A tryptophan flanked by a serine and a phenylalanine marks one loop of the target, an SRPBCC domain-containing protein from Gammaproteobacteria. A 125-residue nanobody was modelled against this loop, its neighbours and a nearby helix. Structures and outcomes all came from comparing computer predictions, and none was measured.

Target: MPSLNKPTLLLFALLCLNPVSANARVLEQSAAGFVIEIAAEADQPVAASYQQFLRVGEWWDGQHSWFGNADNFYIEPRAGGCFCEVDGDQQVQHMRVVYVEPNKEIRMLGGLGPLQMMAVHGAMSWTFTSGQDGQTLILHRYAVSGYHKDGLDKLAAIVDQVQSAQVERLVHRLANTSLKQADQ

Starting nanobody: EVQLVESGGGLVEAGGSLRLSCVASGLAYSRRPMAWFRQVPGQEREFVSHIGADGTYTYYADSVKGRFTISRDNAKNAMYLQMNELKPDDTAVYYCAASRRPWGLYVYADEYSFWGQGTQVTVSS

Here is the predicted structure of the unmutated complex.
């Protein structure tokens, strides 16, 4: 007689998840590599969201840099372009841009940041799609493969955490820009 | 040259607490990522916790999450590990480690360039 379970089940159903601006997960991991995927919503149309993404120095966390200042970062949105960091004579190419569809998708290759010094390859994409309410649906994917003697799977969770924080900074920047730019 | 010195280890009963300290000397050491590792004889070093250069990013191994808290005081060139609800399985030599790079890989021991001598933590059942 399962008649008493309905009220209990309804109470659990009312424990809804908090609203989330980003959903992150490790899709695959092994000693040979990992794939992460982060989905988020931004409170701007795709054109504005894509242009804000390109101005990476305005939202990137400067703690995740070689030279200590997010303003040193830039993205050249063209095939063969650079996702780079430059401070005076010091410079690094974090990733190489290999595909651009304005307002829709950009793809990059490389080991971002400290992954650059490892025997790995990386493939990263950012996609921007219009949502039903005119917002942007952002999908960030990063696949890394190669070799480390202790296995690359150990990096999956921390890379996911760090990349999620960067996506959240972009979303937060877009939300603040919307609030500040009422007449823009 | 960076030198790291741990202190605060000792013998404690299960359920107890200890606070480990790591002090850097011989070179100003702000703005480097730091970590705690631990090692049981006959096993490889195990990652415990990581803290970013300004203290705003922290990461914990699953086995210690919720019980251990990492922090740092860059004015004193010091890092700390508050260990609560200690278990016999936490018995190990604890090492502090520092990266030579400002942006690092947080879980691999071989990515840290500077190490202390270690401090013994023993948790009795």
């Amino acid at each position: 007689m399962p008649s008493l379970n309905k009220p209990t089940l309804l109470l659990f159903a009312l424990l809804c998840l908090n609203p989330v601006s980003a959903n992150a997960r490790v899709l695959e991991q092994s000693a040979a590599g990992f794939v992460i995927e982060i989905a988020a919503e931004a409170d701007q149309p795709v054109a504005a969201s894509y242009q804000q993404f390109l101005r990476v120095g305005e939202w990137w966390d400067g703690q995740h840099s070689w030279f200590g200042n997010a303003d040193n970062f830039y993205i050249e949105p063209r095939a063969g372009g650079c996702f780079c960091e430059v401070d005076g004579d010091q410079q690094v190419q974090h990733m190489r841009v290999v595909y651009v569809e304005p307002n829709k998708e950009i793809r990059m290759l490389g080991g971002l940041g400290p992954l650059q010094m490892m025997a790995v390859h990386g493939a990263m994409s950012w996609t921007f799609t219009s949502g039903q309410d005119g917002q942007t649906l952002i999908l960030h994917r990063y696949a890394v493969s190669g070799y480390h003697k202790d296995g690359l799977d150990k990096l999956a969770a921390i890379v996911d955490q760090v990349q999620s924080a960067q996506v959240e900074r972009l979303v937060h920047r877009l939300a603040n820009t919307s609030l500040k730019q009422a007449d823009q | 040259e960076v030198q790291l010195v741990e202190s605060g280890g000792g013998l404690v009963e299960a359920g107890g607490s200890l606070r480990l300290s790591c002090v850097a000397s011989g070179l100003a050491y702000s703005r480097r990522p730091m970590a705690w590792f631990r090692q049981v004889p006959g096993q490889e070093r195990e990652f415990v916790s990581h803290i970013g250069a300004d203290g705003t990013y922290t990461y914990y191994a699953d086995s210690v999450k919720g019980r251990f808290t990492i922090s740092r005081d860059n004015a004193k060139n010091a890092m700390y590990l508050q260990m609560n609800e200690l278990k016999p399985d936490d018995t190990a030599v604890y090492y502090c480690a520092a990266s030579r790079r400002p942006w690092g890989l947080y879980v691999y021991a071989d990515e840290y360039s500077f190490w202390g001598q270690g401090t013994q933590v023993t948790v009795s059942s």

Residues are numbered sequentially along each chain, not by an antibody scheme. Every mutation was in the nanobody and was made on the best design so far.

Round 1 tried Y57K in CDR2. The tyrosine had hydrogen-bonded to target D61 and also rested against Q63, H64 and A165. After the mutation, predicted affinity was far lower. No reliable pose emerged, perhaps because a flexible, charged chain could not replace a broad ring.

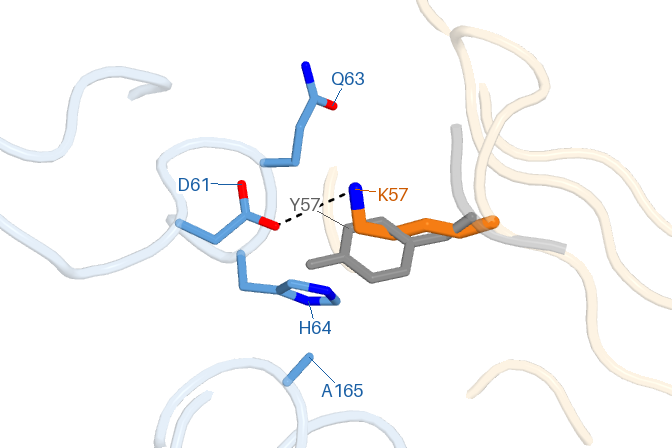
Y57K beside target D61, Q63, H64 and A165, with the old side chain gray, the new one orange and the target's residues blue. The close-ups each come from a single predicted structure, whose polar contacts are dashed; the text counts only contacts that most of the models share.

Round 2 combined Y29F in CDR1 with P102G, L105F and E111P in CDR3. P102 had touched target W66, and L105 had met P114, M118 and L155, while Y29 and E111 had no lasting contacts. With these mutations, the nanobody was expected to underperform the best design so far. Its placement was uncertain, and moving a proline within CDR3 may have altered the loop.

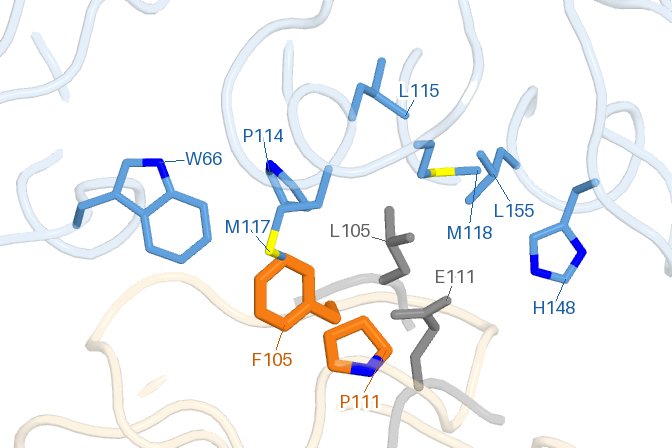
L105F and E111P, with target W66, P114, M118 and L155.

Round 3 made D54K, Y59L, L105V and Y106T. D54 had hydrogen-bonded to target Q63, both tyrosines had leaned on I158, and L105 had lain against P114, M118 and L155. The variant was a much weaker predicted binder. It had no dependable pose, and shrinking three side chains together plausibly removed too much nonpolar surface.

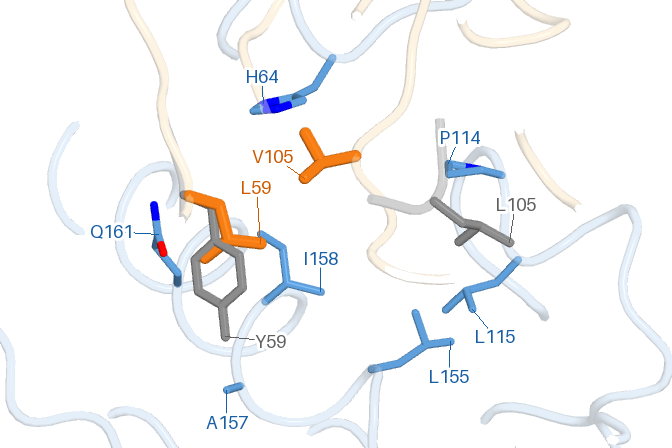
L105V and Y59L laid onto the earlier pose, near target P114, L155 and I158.

Round 4 tried Y57F, removing the hydroxyl from the ring that had touched target D61, Q63, H64 and A165. The prediction was for tighter binding, and the mutation was kept. F57 lost the D61 hydrogen bond but held on to H64 and reached the target helix at I158, Q161 and V162. Nanobody V107 also picked up I158. Without its polar tip, the ring apparently could settle on a more hydrophobic surface.

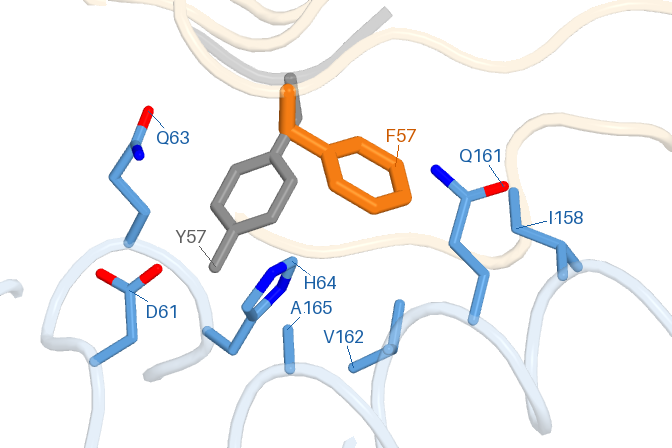
Y57F among target D61, H64, I158, Q161 and V162.

Round 5 combined F57Y, T58Y, G104S and Y108L. F57 had bridged target H64 and the helix, T58's backbone had bonded to Q161, and G104 had grazed P114. Y108 had covered H148, D150, K154 and L155 and bonded to the G151 backbone. After these mutations, computed affinity was lower. Y57 touched just H64 and A165, L108 kept only H148 and L155, and positions 58 and 104 behaved as before. The restored hydroxyl probably contributed, given round 4.

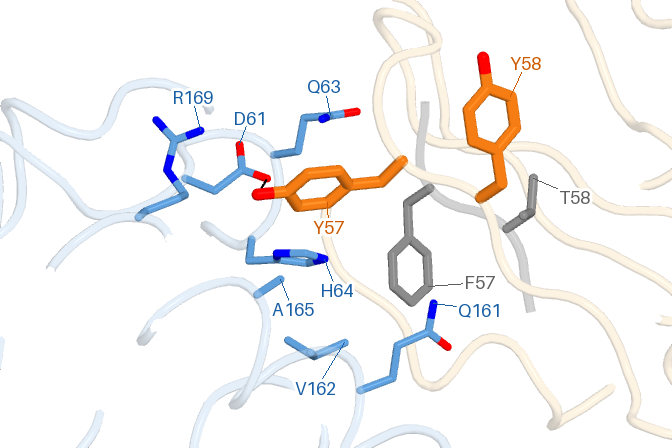
F57Y and T58Y, with target H64, Q161, V162 and A165.

Round 6 made G52F, D54Y, T56V and Y106I. G52 had skimmed target Q63, D54 and T56 had hydrogen-bonded to it, and Y106 had touched I158. With this set, the nanobody was predicted to fall far behind. The complex could not be modelled with confidence, possibly because bulky and nonpolar groups now surrounded the glutamine.

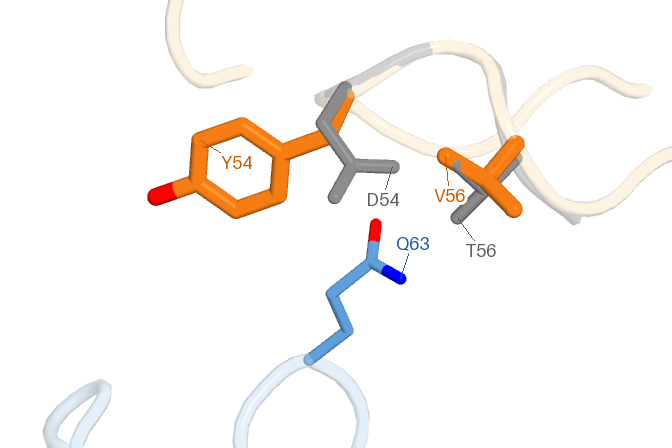
D54Y and T56V laid onto the earlier pose, beside target Q63.

Round 7 changed CDR3 with W103S, Y106A, Y108R and D110S. W103 had nestled among target H64, S65, W66, H94, G113 and P114. Y106 had met I158, Y108 had spanned H148 to L155, and D110 had no persistent partner. This variant was a far weaker binder in the model. No trustworthy pose remained. Losing three aromatic side chains was the likely cause, though their shares could not be separated.

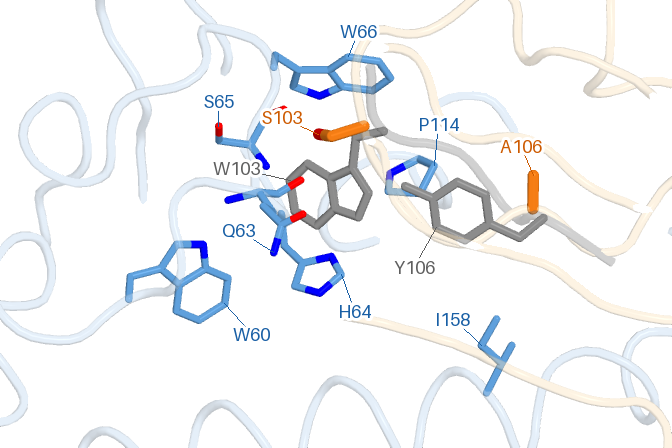
W103S and Y106A laid onto the earlier pose, with target H64, W66, P114 and I158.

Round 8 tried G104N, where the glycine had only brushed target P114. Predicted binding was on par with the best design so far, and the glycine stayed. The asparagine likewise hardly met P114, so it seemed to add little, although nanobody W103 gained L112 and Y106 gained V162.

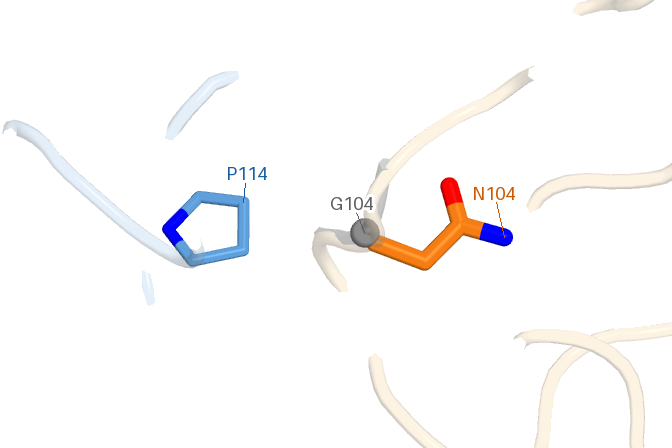
G104N next to target P114.

Round 9 tried V107E. The valine had rested on target K154 and I158. After the mutation, modelled affinity was much lower. The glutamate scarcely reached K154, despite their opposite charges, and left I158, while nanobody Y108 changed its hydrogen-bond partners. A carboxylate probably suited this largely hydrophobic helix face poorly.

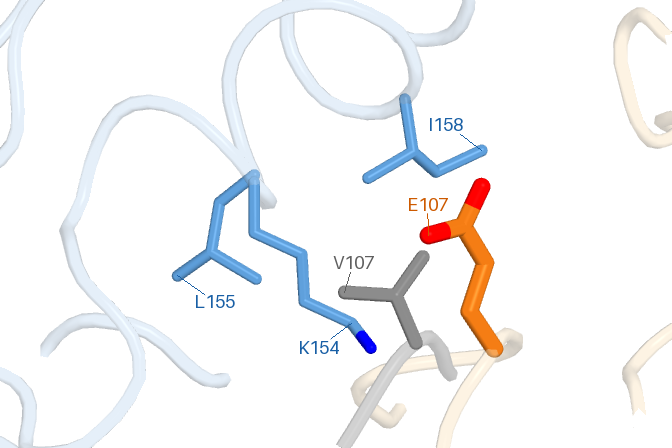
V107E, with target K154, L155 and I158.

Round 10 combined D54L, T56H, F57H and L105V. D54 and T56 had bonded to target Q63, F57 had joined H64 to the helix, and L105 had touched P114, M118 and L155. A nanobody carrying all four was expected to do far worse. Its pose was unreliable, perhaps because both contacting loops were disturbed at once.

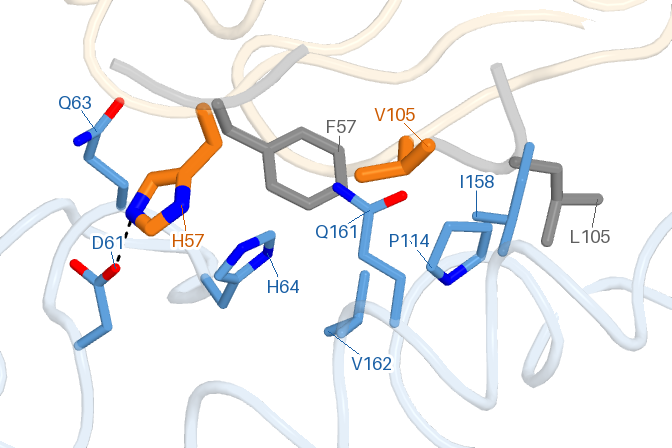
F57H and L105V, near target H64, P114, I158 and V162.

Round 11 made D54S, T56E, L105E and Y108V. These replaced the same two partners of target Q63, the leucine against P114, M118 and L155, and the tyrosine beside H148 and K154. The variant was a much poorer predicted binder. It found no clear placement, and a charge in the leucine's hydrophobic niche was one plausible reason.

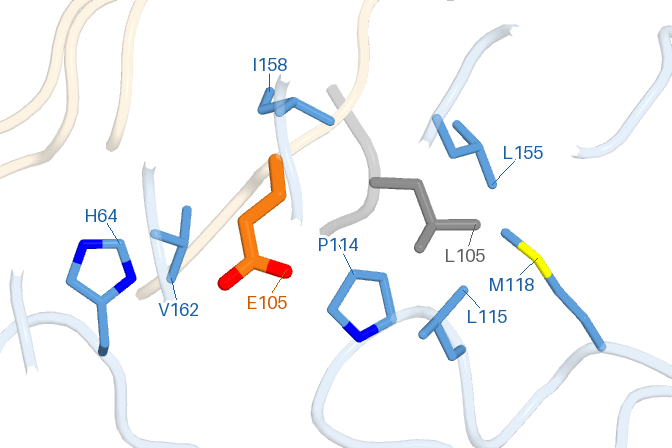
L105E facing target P114, M118 and L155.

Round 12 tried G104L at the glycine that had grazed target P114. Binding was predicted to be far looser. The leucine also made little contact, while nanobody W103 gained L112 and Y108 lost D150. These small shifts did not explain why leucine fared so differently from asparagine.

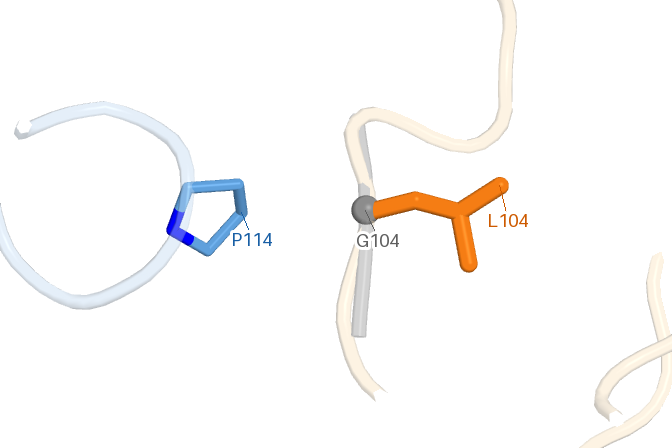
G104L next to target P114.

Round 13 tried V107I, lengthening the side chain that had sat on target K154 and I158. After the mutation, predicted affinity was higher, and it was carried forward. I107 moved onto L155, nanobody W103 gained L112, and Y108 gave up K154 and its bond to G151. The extra carbon likely improved the hydrophobic fit, consistent with the glutamate result.

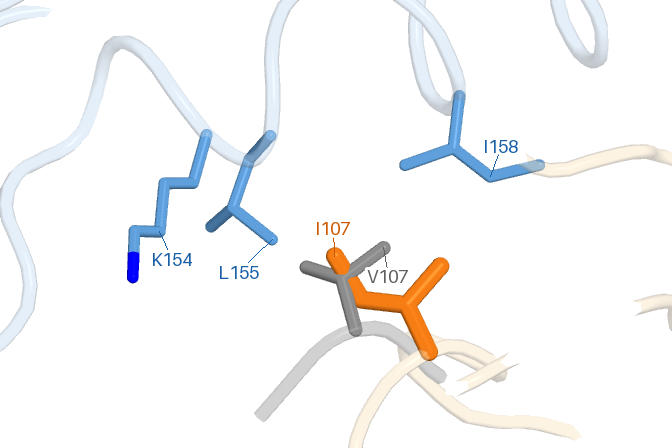
V107I, with target K154, L155 and I158.

Round 14 combined R32H, T56S, P102L and Y108L. R32 had no regular contact, T56 had bonded to target Q63, P102 had touched W66, and Y108 had lain on H148 and L155. With these included, the nanobody was predicted to outbind the best design so far, and all four were kept. H32 stayed clear of the target, S56 brushed D61, L102 met Q63 and L108 retained L155. Nanobody W103 gained W60 and I107 gained I158. D54 lost a hydrogen bond to Q63 but also moved away from the like charge of D61. Better packing and less repulsion may have offset the lost bonds, but no single mutation could be credited.

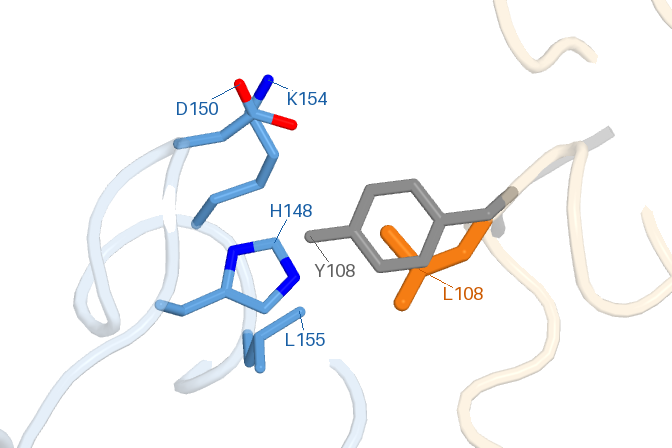
Y108L, with target H148, D150, K154 and L155.

Round 15 made F57Y, R101F, Y106V and L108F. F57 and Y106 had both touched target H64, I158 and V162, with Y106 hydrogen-bonding to H64 and F57 also meeting Q161. R101 had leaned on W66, and L108 on L155. The variant was a far weaker computed binder. Y57 kept only V162, V106 barely reached I158, and L105 lost L155. F101 added M117, F108 spread over M118, H148, D150 and K154, and hydrogen bonds to Q63 returned. Those gains apparently could not make up for the thinner packing at the centre.

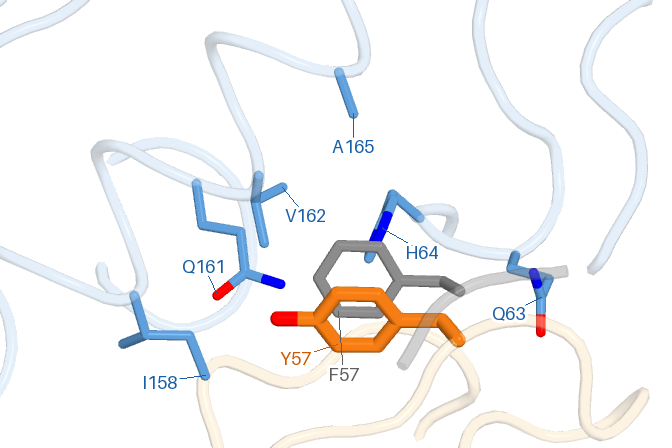
F57Y, with target H64, I158, Q161 and V162.

Round 16 tried F57L on the ring lying against target H64, I158, Q161 and V162. The prediction was for much looser binding. L57 touched only Q63, and nanobody Y106 lost its packing against H64, though D54 regained a bond to Q63. Hydrophobicity alone seemed insufficient without a flat ring to span loop and helix.

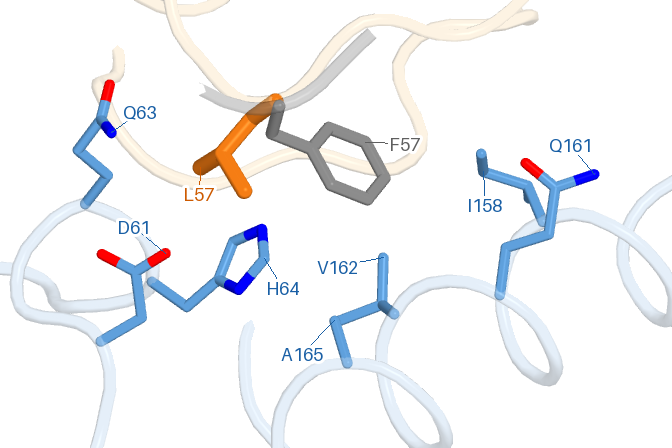
F57L among target Q63, H64, I158 and V162.

The best design overall came from round 14 and carried R32H, T56S, Y57F, P102L, V107I and Y108L. Its interface was confidently modelled, and it was predicted to bind far better than the start.

Final nanobody: EVQLVESGGGLVEAGGSLRLSCVASGLAYSRHPMAWFRQVPGQEREFVSHIGADGSFTYYADSVKGRFTISRDNAKNAMYLQMNELKPDDTAVYYCAASRRLWGLYILADEYSFWGQGTQVTVSS

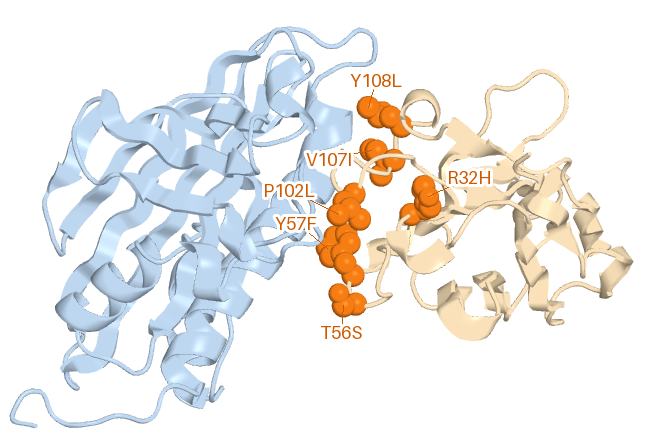
The final complex, with the target pale blue, the nanobody pale orange and the mutated side chains as orange spheres.

Overall, the predictions favored hydrophobic cover on the target helix at L155, I158 and V162, extending to H64. Single mutations gave the clearest preferences: phenylalanine at nanobody position 57 over tyrosine, leucine or lysine, and isoleucine at 107 over valine or glutamate. Position 104 tolerated glycine or asparagine but not leucine.

The favored design also kept W103 between target W60, H64, H94 and P114, L105 on P114 and L155, and Y59 and Y106 on I158, although these were only ever changed in groups. The hydrogen bond to target D61, some of those to Q63, and a large ring at nanobody position 108 appeared dispensable. The predictions argued against adding charge at 57 or 107, and against trading the central aromatic side chains for smaller ones.